# Nanobody design against Carboxydocella YlbF

The target is the cell fate regulator YlbF (YheA/YmcA/DUF963 family) from Carboxydocella.

Target sequence: MSKVIEKARELAFALSECPELKEVREAEIAMNKDPEALEIIAEFQEKQQEFQEAFFAGRELTPEQELVRAAIESKMENNPSIRRYLEAQHQLEKLLQTVNTVIGQALSGDSACGSGGCASCGSTCG

Starting nanobody, numbered sequentially: QVQLVESGGRLVQTGGSLRLSCAASGDILRILNVGWFRQAPGKEREFVAAISWRGGDTYYADSVAGRFTISRDNAKNTVALQMNSLKPEDTAIYYCAAEEKILGIPFRNYWGQGTQVTVSS

This is the structural model for those sequences.
Amino acid sequence: MSKVIEKARELAFALSECPELKEVREAEIAMNKDPEALEIIAEFQEKQQEFQEAFFAGRELTPEQELVRAAIESKMENNPSIRRYLEAQHQLEKLLQTVNTVIGQALSGDSACGSGGCASCGSTCG
Amino acid sequence: QVQLVESGGRLVQTGGSLRLSCAASGDILRILNVGWFRQAPGKEREFVAAISWRGGDTYYADSVAGRFTISRDNAKNTVALQMNSLKPEDTAIYYCAAEEKILGIPFRNYWGQGTQVTVSS
Repeated sequence: MSKVIEKARELAFALSECPELKEVREAEIAMNKDPEALEIIAEFQEKQQEFQEAFFAGRELTPEQELVRAAIESKMENNPSIRRYLEAQHQLEKLLQTVNTVIGQALSGDSACGSGGCASCGSTCG
Repeated sequence: QVQLVESGGRLVQTGGSLRLSCAASGDILRILNVGWFRQAPGKEREFVAAISWRGGDTYYADSVAGRFTISRDNAKNTVALQMNSLKPEDTAIYYCAAEEKILGIPFRNYWGQGTQVTVSS
């Protein structure tokens, strides 16, 4: 088994136990018990195709569509369980971005094992 | 939350090649698609190519299929557009754009400031 794969499994285990992921799961459970939050999410889902069609057409939203998007955003900001879930996702995504940056630096040769540094990759450097 | 910076636009001869780059920064893990659009003088902005941020699926407008290649470099959070066999009709301002998702749903788009590509005959 590759040492890289071995360390990837250790990383996956650490991620499965991290407080950031635990909070995302707890926030999702709380949000799913909030009928107001579910109604806001349903409204958002109903409009999502319209927003995506504008993107691939290279068009900005019309003023009317922008009012709808802004209203949905306001409803999400004012709902405590949605806010909790979005903040939890944000924290987890920041952690994952940091992990991805570390891996990416190794592949580009900036500061990981492939460039001579030993401490950050866990490889045996002597 | 997401900033996009294009680079690489310049003057090239018909039949030439050019590589555009788009650097993404900020909360990029929420990005679903990153793409290139272009706007020629007097025309509406049109789709050129896109790549899914995580899956790597690529999409191309018919007018550029086979000539342009979109790719991403996750290490540098960049998306590149390799443009080959350039024609005068490819002359335009090229924009990088990113589609953000929230709750798994497309929500907001971010646009770069654009980079000028001019193809001389």

All structures and binding effects here are computed rather than measured, and only experiments could confirm them.

## CDR1 and CDR3 along the target helices

The first candidate combines L29Y in CDR1 with I105L in CDR3. With these edits, the binder's predicted hold on the target tightens. L29 rests against target E93, whereas the larger tyrosine reaches H90, K94 and Q97. L105 keeps target F44 and Q48 but lets go of Q45, and binder F107 trades target M76 for F51. The tyrosine's broader coverage may help, though neither edit is tested alone. This candidate becomes the current lead.

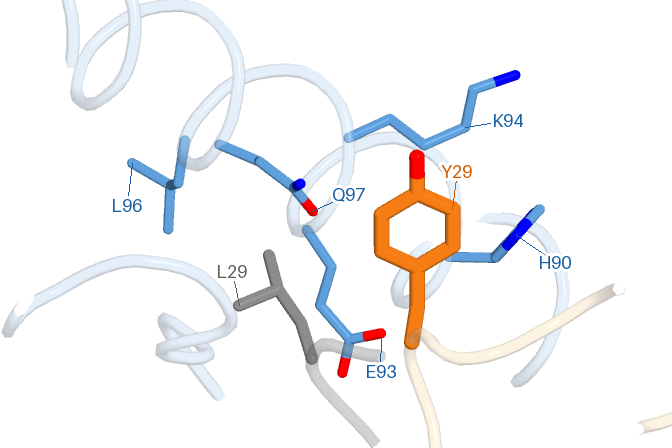
L29Y beside target H90, E93, K94 and Q97, with the old side chain gray, the new one orange and target residues blue. These views use one predicted model apiece and draw its polar contacts as dashes; the text counts only contacts that most of the models share.

Were the binder to take on A98L in CDR3, the expected result would be better binding. Alanine and leucine both only graze target F55, and binder F107 loses target F51, so the contacts do not explain the gain. A98L joins the current lead.

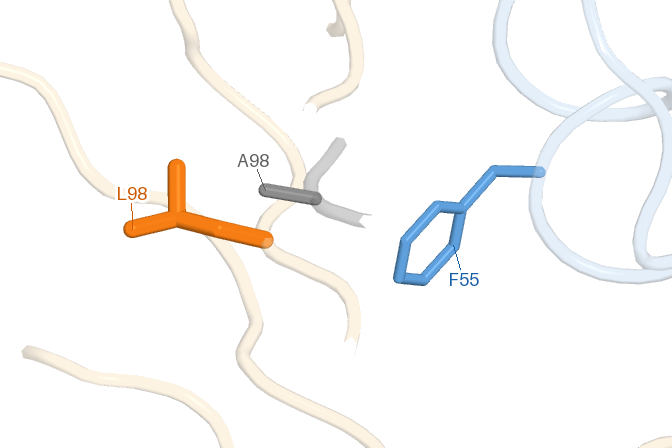
A98L near target F55.

The P106T variant, also in CDR3, is dropped: it is predicted to bind worse. Proline lies against target Q52, while threonine also touches F51 and Q48 and hydrogen-bonds to the latter. Added contact is not enough, perhaps because the proline ring holds the loop in a useful shape.

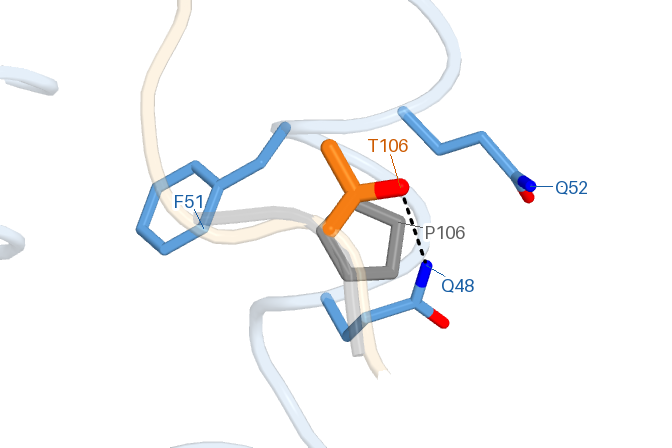
P106T with target Q48, F51 and Q52.

Introducing D27T in CDR1 and F107V in CDR3 sharply decreases predicted affinity. In the current lead, D27 only brushes target H90, but F107 sits against target F44, R69 and E73. The candidate cannot be placed reliably on the target. Losing the large aromatic ring is a plausible cause, although D27T may contribute.

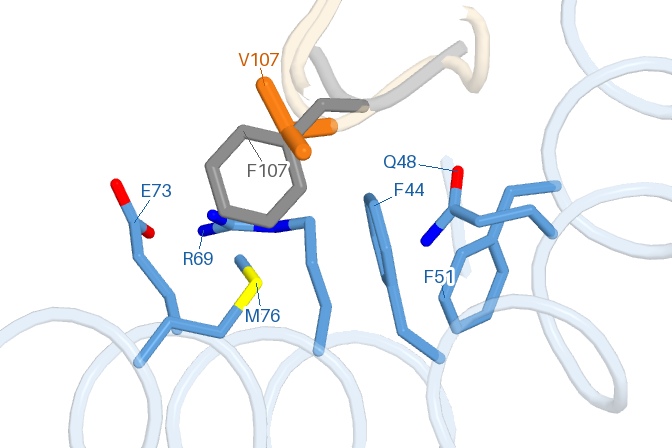
F107V among target F44, F51, R69, E73 and M76.

With N33L in CDR1 and P106Y in CDR3, the modelled hold loosens greatly. Beforehand, N33 skims target F55 and F56, and P106 meets target Q52. Afterward, no dependable bound structure emerges. The result fits a preference for proline at 106 without isolating it.

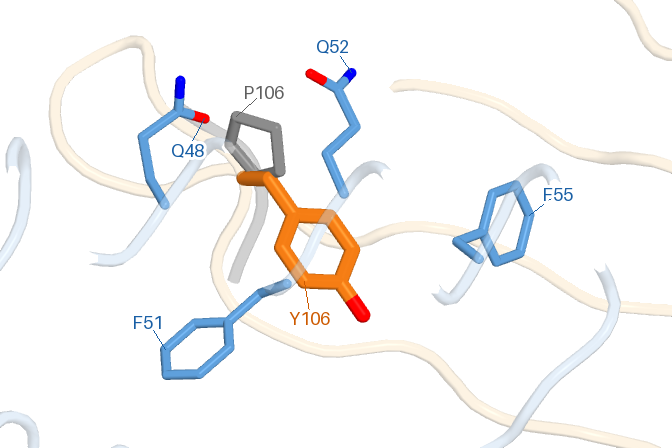
P106Y with target Q48, F51, Q52 and F55.

Taking on I28F in CDR1 would bring a predicted loss of binding. The ring makes only glancing contact with target Q97, just as isoleucine does. Binder Y29 loses its contact with Q97, while binder N109 gains a hydrogen bond to the backbone of target F51. The extra bulk may unsettle the neighboring tyrosine, and I28 stays.

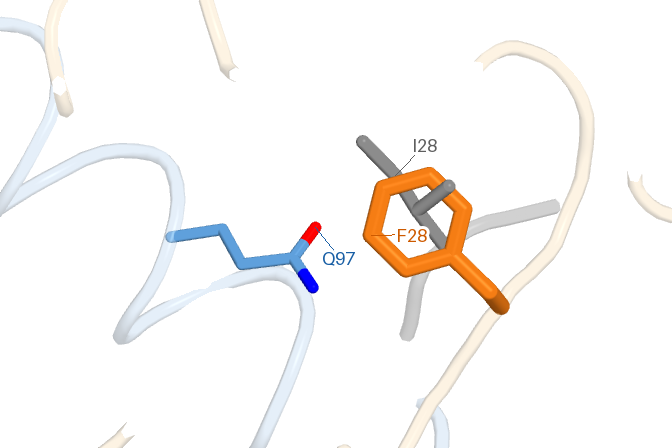
I28F near target Q97.

## Around target F55 and the F44–L86 patch

The E99Y variant, in CDR3, is set aside, as it is computed to bind far worse. E99 lies against target F55, and with tyrosine there the binder's placement becomes uncertain. An aromatic partner for F55 might look attractive, but the site may lack room for a rigid ring.

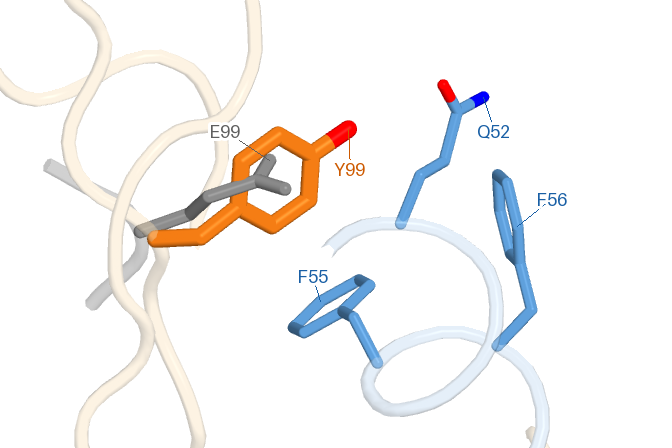
E99Y with target Q52, F55 and F56.

Introducing E99M and L103H together into CDR3 greatly lowers expected affinity. In the current lead, E99 touches target F55 and L103 nestles among target M31, F44, Y85 and L86. The candidate yields no trustworthy arrangement of the complex. A polar histidine probably suits that hydrophobic patch poorly, but its effect cannot be separated from that of E99M.

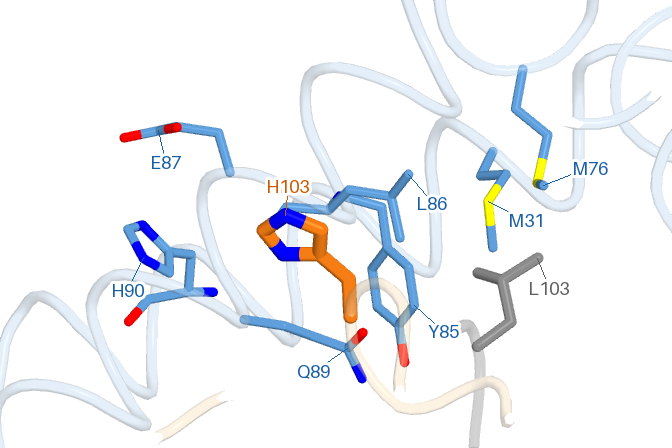
L103H, laid onto the earlier design's pose, with target M31, M76, Y85 and L86.

With N33W in CDR1 and E99Q, I102V and N109V in CDR3, the predicted hold tightens. W33 presses against target F55 and F56, which asparagine hardly reaches. Q99 keeps F55 and hydrogen-bonds to the backbone of target F51; its amide can donate such a bond, unlike glutamate's carboxylate. V102 retains target F44, M76 and L86, and V109 stays on F55.

Elsewhere, binder A50, P106 and F107 pick up target F56, Q48 and F51 respectively, while binder A97 leaves F55. Better coverage of the target's phenylalanines may explain the gain, but the credit belongs to the group. All four edits enter the current lead.

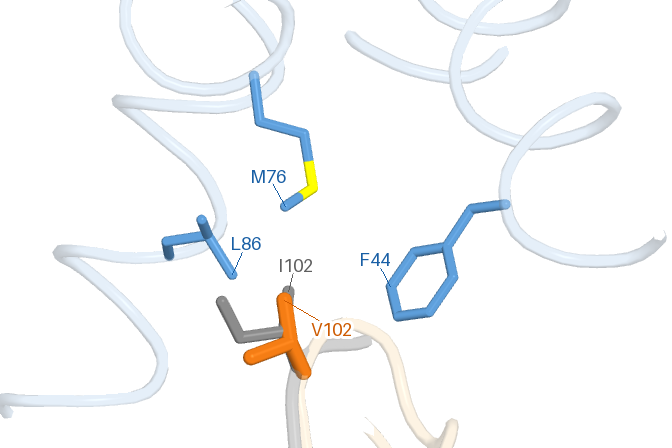
I102V with target F44, M76 and L86.

## Around target R69 and E73

Were the binder to take on W33Y in CDR1 and F107Y in CDR3, the computed result would be weaker binding. Y33 still covers target F55 and F56. Y107 keeps target F44, F51 and R69 and adds a hydrogen bond to R69, but gives up E73 and M76. The new bond may not repay the lost packing, or the smaller ring at 33 may be costly. The current lead stands.

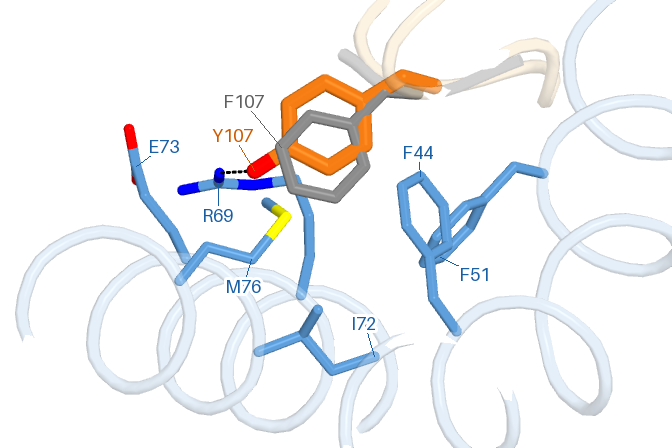
F107Y among target F44, F51, R69, E73 and M76.

The variant with R54K in CDR2 and F107Q in CDR3 is dropped: it is predicted to bind much worse. R54 forms a salt bridge with target E93, whereas lysine, despite its matching charge, finds no lasting partner. Q107 keeps target F44 and R69 and hydrogen-bonds to R69, but loses F51, E73 and M76.

Binder Q99 also moves its hydrogen bond from target F51 to Q52, binder I28 loses its backbone bond to target Q97, and binder A75 parts from target G104. Such scattered changes suggest that the whole nanobody shifts.

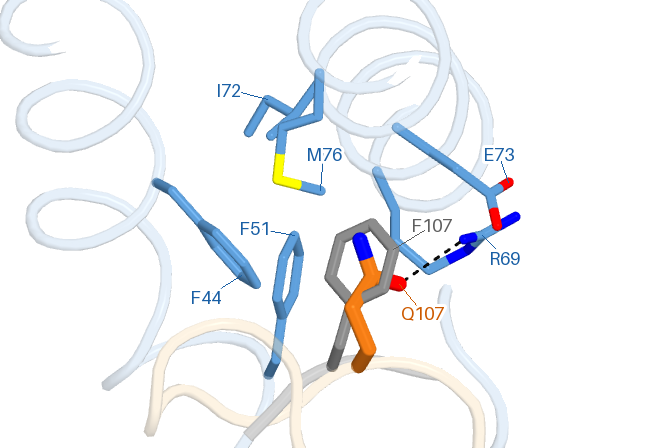
F107Q among target F44, F51, R69, E73 and M76.

Introducing I28S in CDR1 and R108Y in CDR3 cuts modelled affinity steeply. In the current lead, the I28 backbone bonds to target Q97, and R108 forms a salt bridge with target E73 while lying against the like-charged R69. Tyrosine would remove that repulsion, but also the salt bridge. The candidate has no reliable binding geometry, and either edit could be responsible.

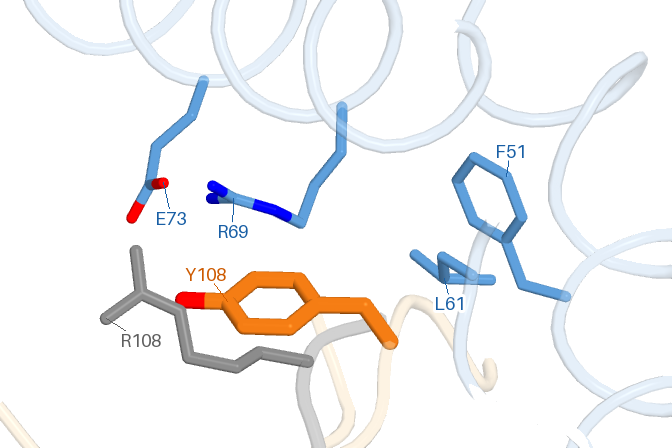
R108Y with target F51, L61, R69 and E73.

## The target's H90–Q97 stretch and aromatic surface

With Y29L and W33N in CDR1 and L98A and V102I in CDR3, all returns to starting residues, the predicted hold loosens greatly. L29 keeps target E93, K94 and Q97 but misses H90. N33 keeps target F55 but not F56, I102 loses target L86, and position 98 remains at the fringe of F55.

Binder Q99 gains a hydrogen bond to target Q52, and binder K101 a salt bridge to target E93. Meanwhile, binder I28, A50 and A75 lose their links to target Q97, F56 and G104. The new polar contacts apparently cannot offset the losses, and the current lead is kept.

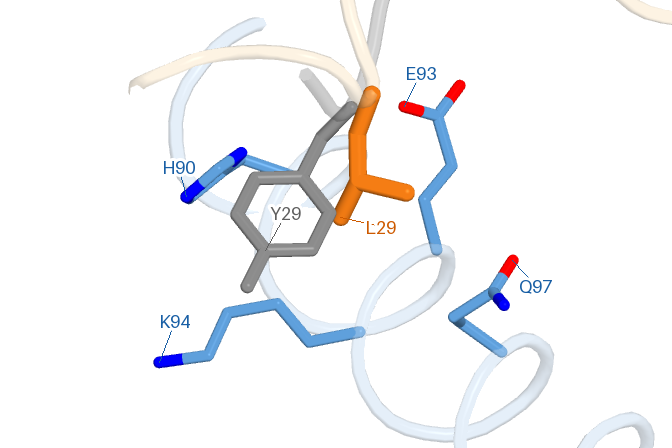
Y29L with target H90, E93, K94 and Q97.

Taking on Y29F and G35V in CDR1 would cause a large predicted loss of binding. Y29 spans target H90, E93, K94 and Q97, and G35 sits at the edge of target F55. The edited complex is too uncertain for its contacts to be read. Valine may crowd a space that glycine leaves open, or the tyrosine hydroxyl may matter.

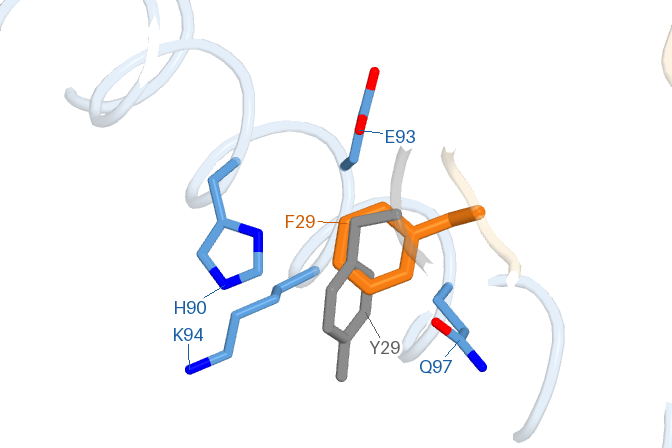
Y29F with target H90, E93, K94 and Q97.

The variant with V102M and P106Y in CDR3 is discarded, with far worse computed binding. M102 touches target F44, M76 and L86, as valine does. Where proline rests on target Q48 and Q52, Y106 lies against F51, Q52 and F56 and makes a backbone hydrogen bond to Q48. However, binder A50 loses target F56, binder L103 loses target F44, and binder Q99 loses its bond to target F51. Tyrosine may win its contacts at its neighbors' expense, though V102M could share the blame.

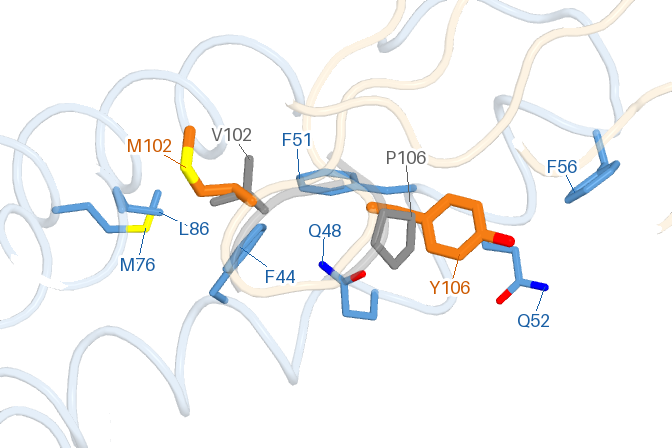
P106Y and V102M with target F44, Q48, F51, Q52, F56, M76 and L86.

## The whole interface

The best design carries L29Y, N33W, A98L, E99Q, I102V, I105L and N109V. It is predicted to bind far better than the starting nanobody, and its interface is modelled with confidence.

Final sequence: QVQLVESGGRLVQTGGSLRLSCAASGDIYRILWVGWFRQAPGKEREFVAAISWRGGDTYYADSVAGRFTISRDNAKNTVALQMNSLKPEDTAIYYCALQEKVLGLPFRVYWGQGTQVTVSS

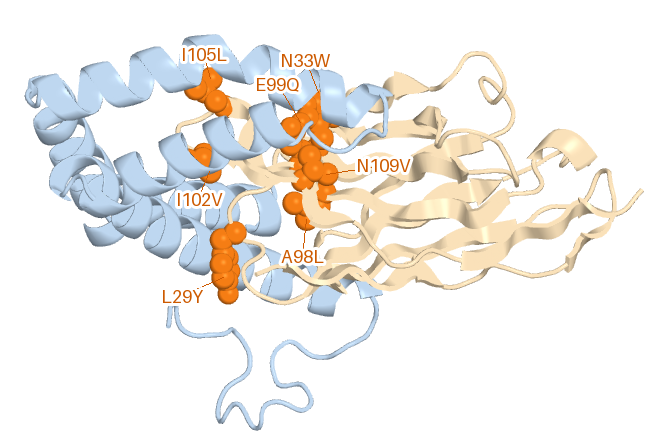
The final complex, with the target pale blue, the binder pale orange and side chains that differ from the start as orange spheres.

The predictions favor broad hydrophobic coverage of this target. Binder W33, F37, F47, A50 and V109 gather around target F55 and F56. Aliphatic side chains at binder positions 102, 103 and 105 cover the region around target F44 and L86, and phenylalanine at 107 extends that coverage to target F51, R69 and E73. Tyrosine at binder position 29 lies along the target's H90–Q97 stretch.

The favored design also has a glutamine at 99 that bonds to the target backbone, and arginines at 54 and 108 that pair with target E93 and E73. Single edits support leucine over alanine at 98, proline over threonine at 106, and isoleucine over phenylalanine at 28. Most other preferences rest on combined edits and are less certain.

The predictions argue against tyrosine at binder position 99 and against replacing P106. More tentatively, they disfavor a polar residue at 103, a smaller or more polar one at 107, added bulk at 35, and removal of either arginine. A new hydrogen bond tends not to pay when existing packing is lost along with it.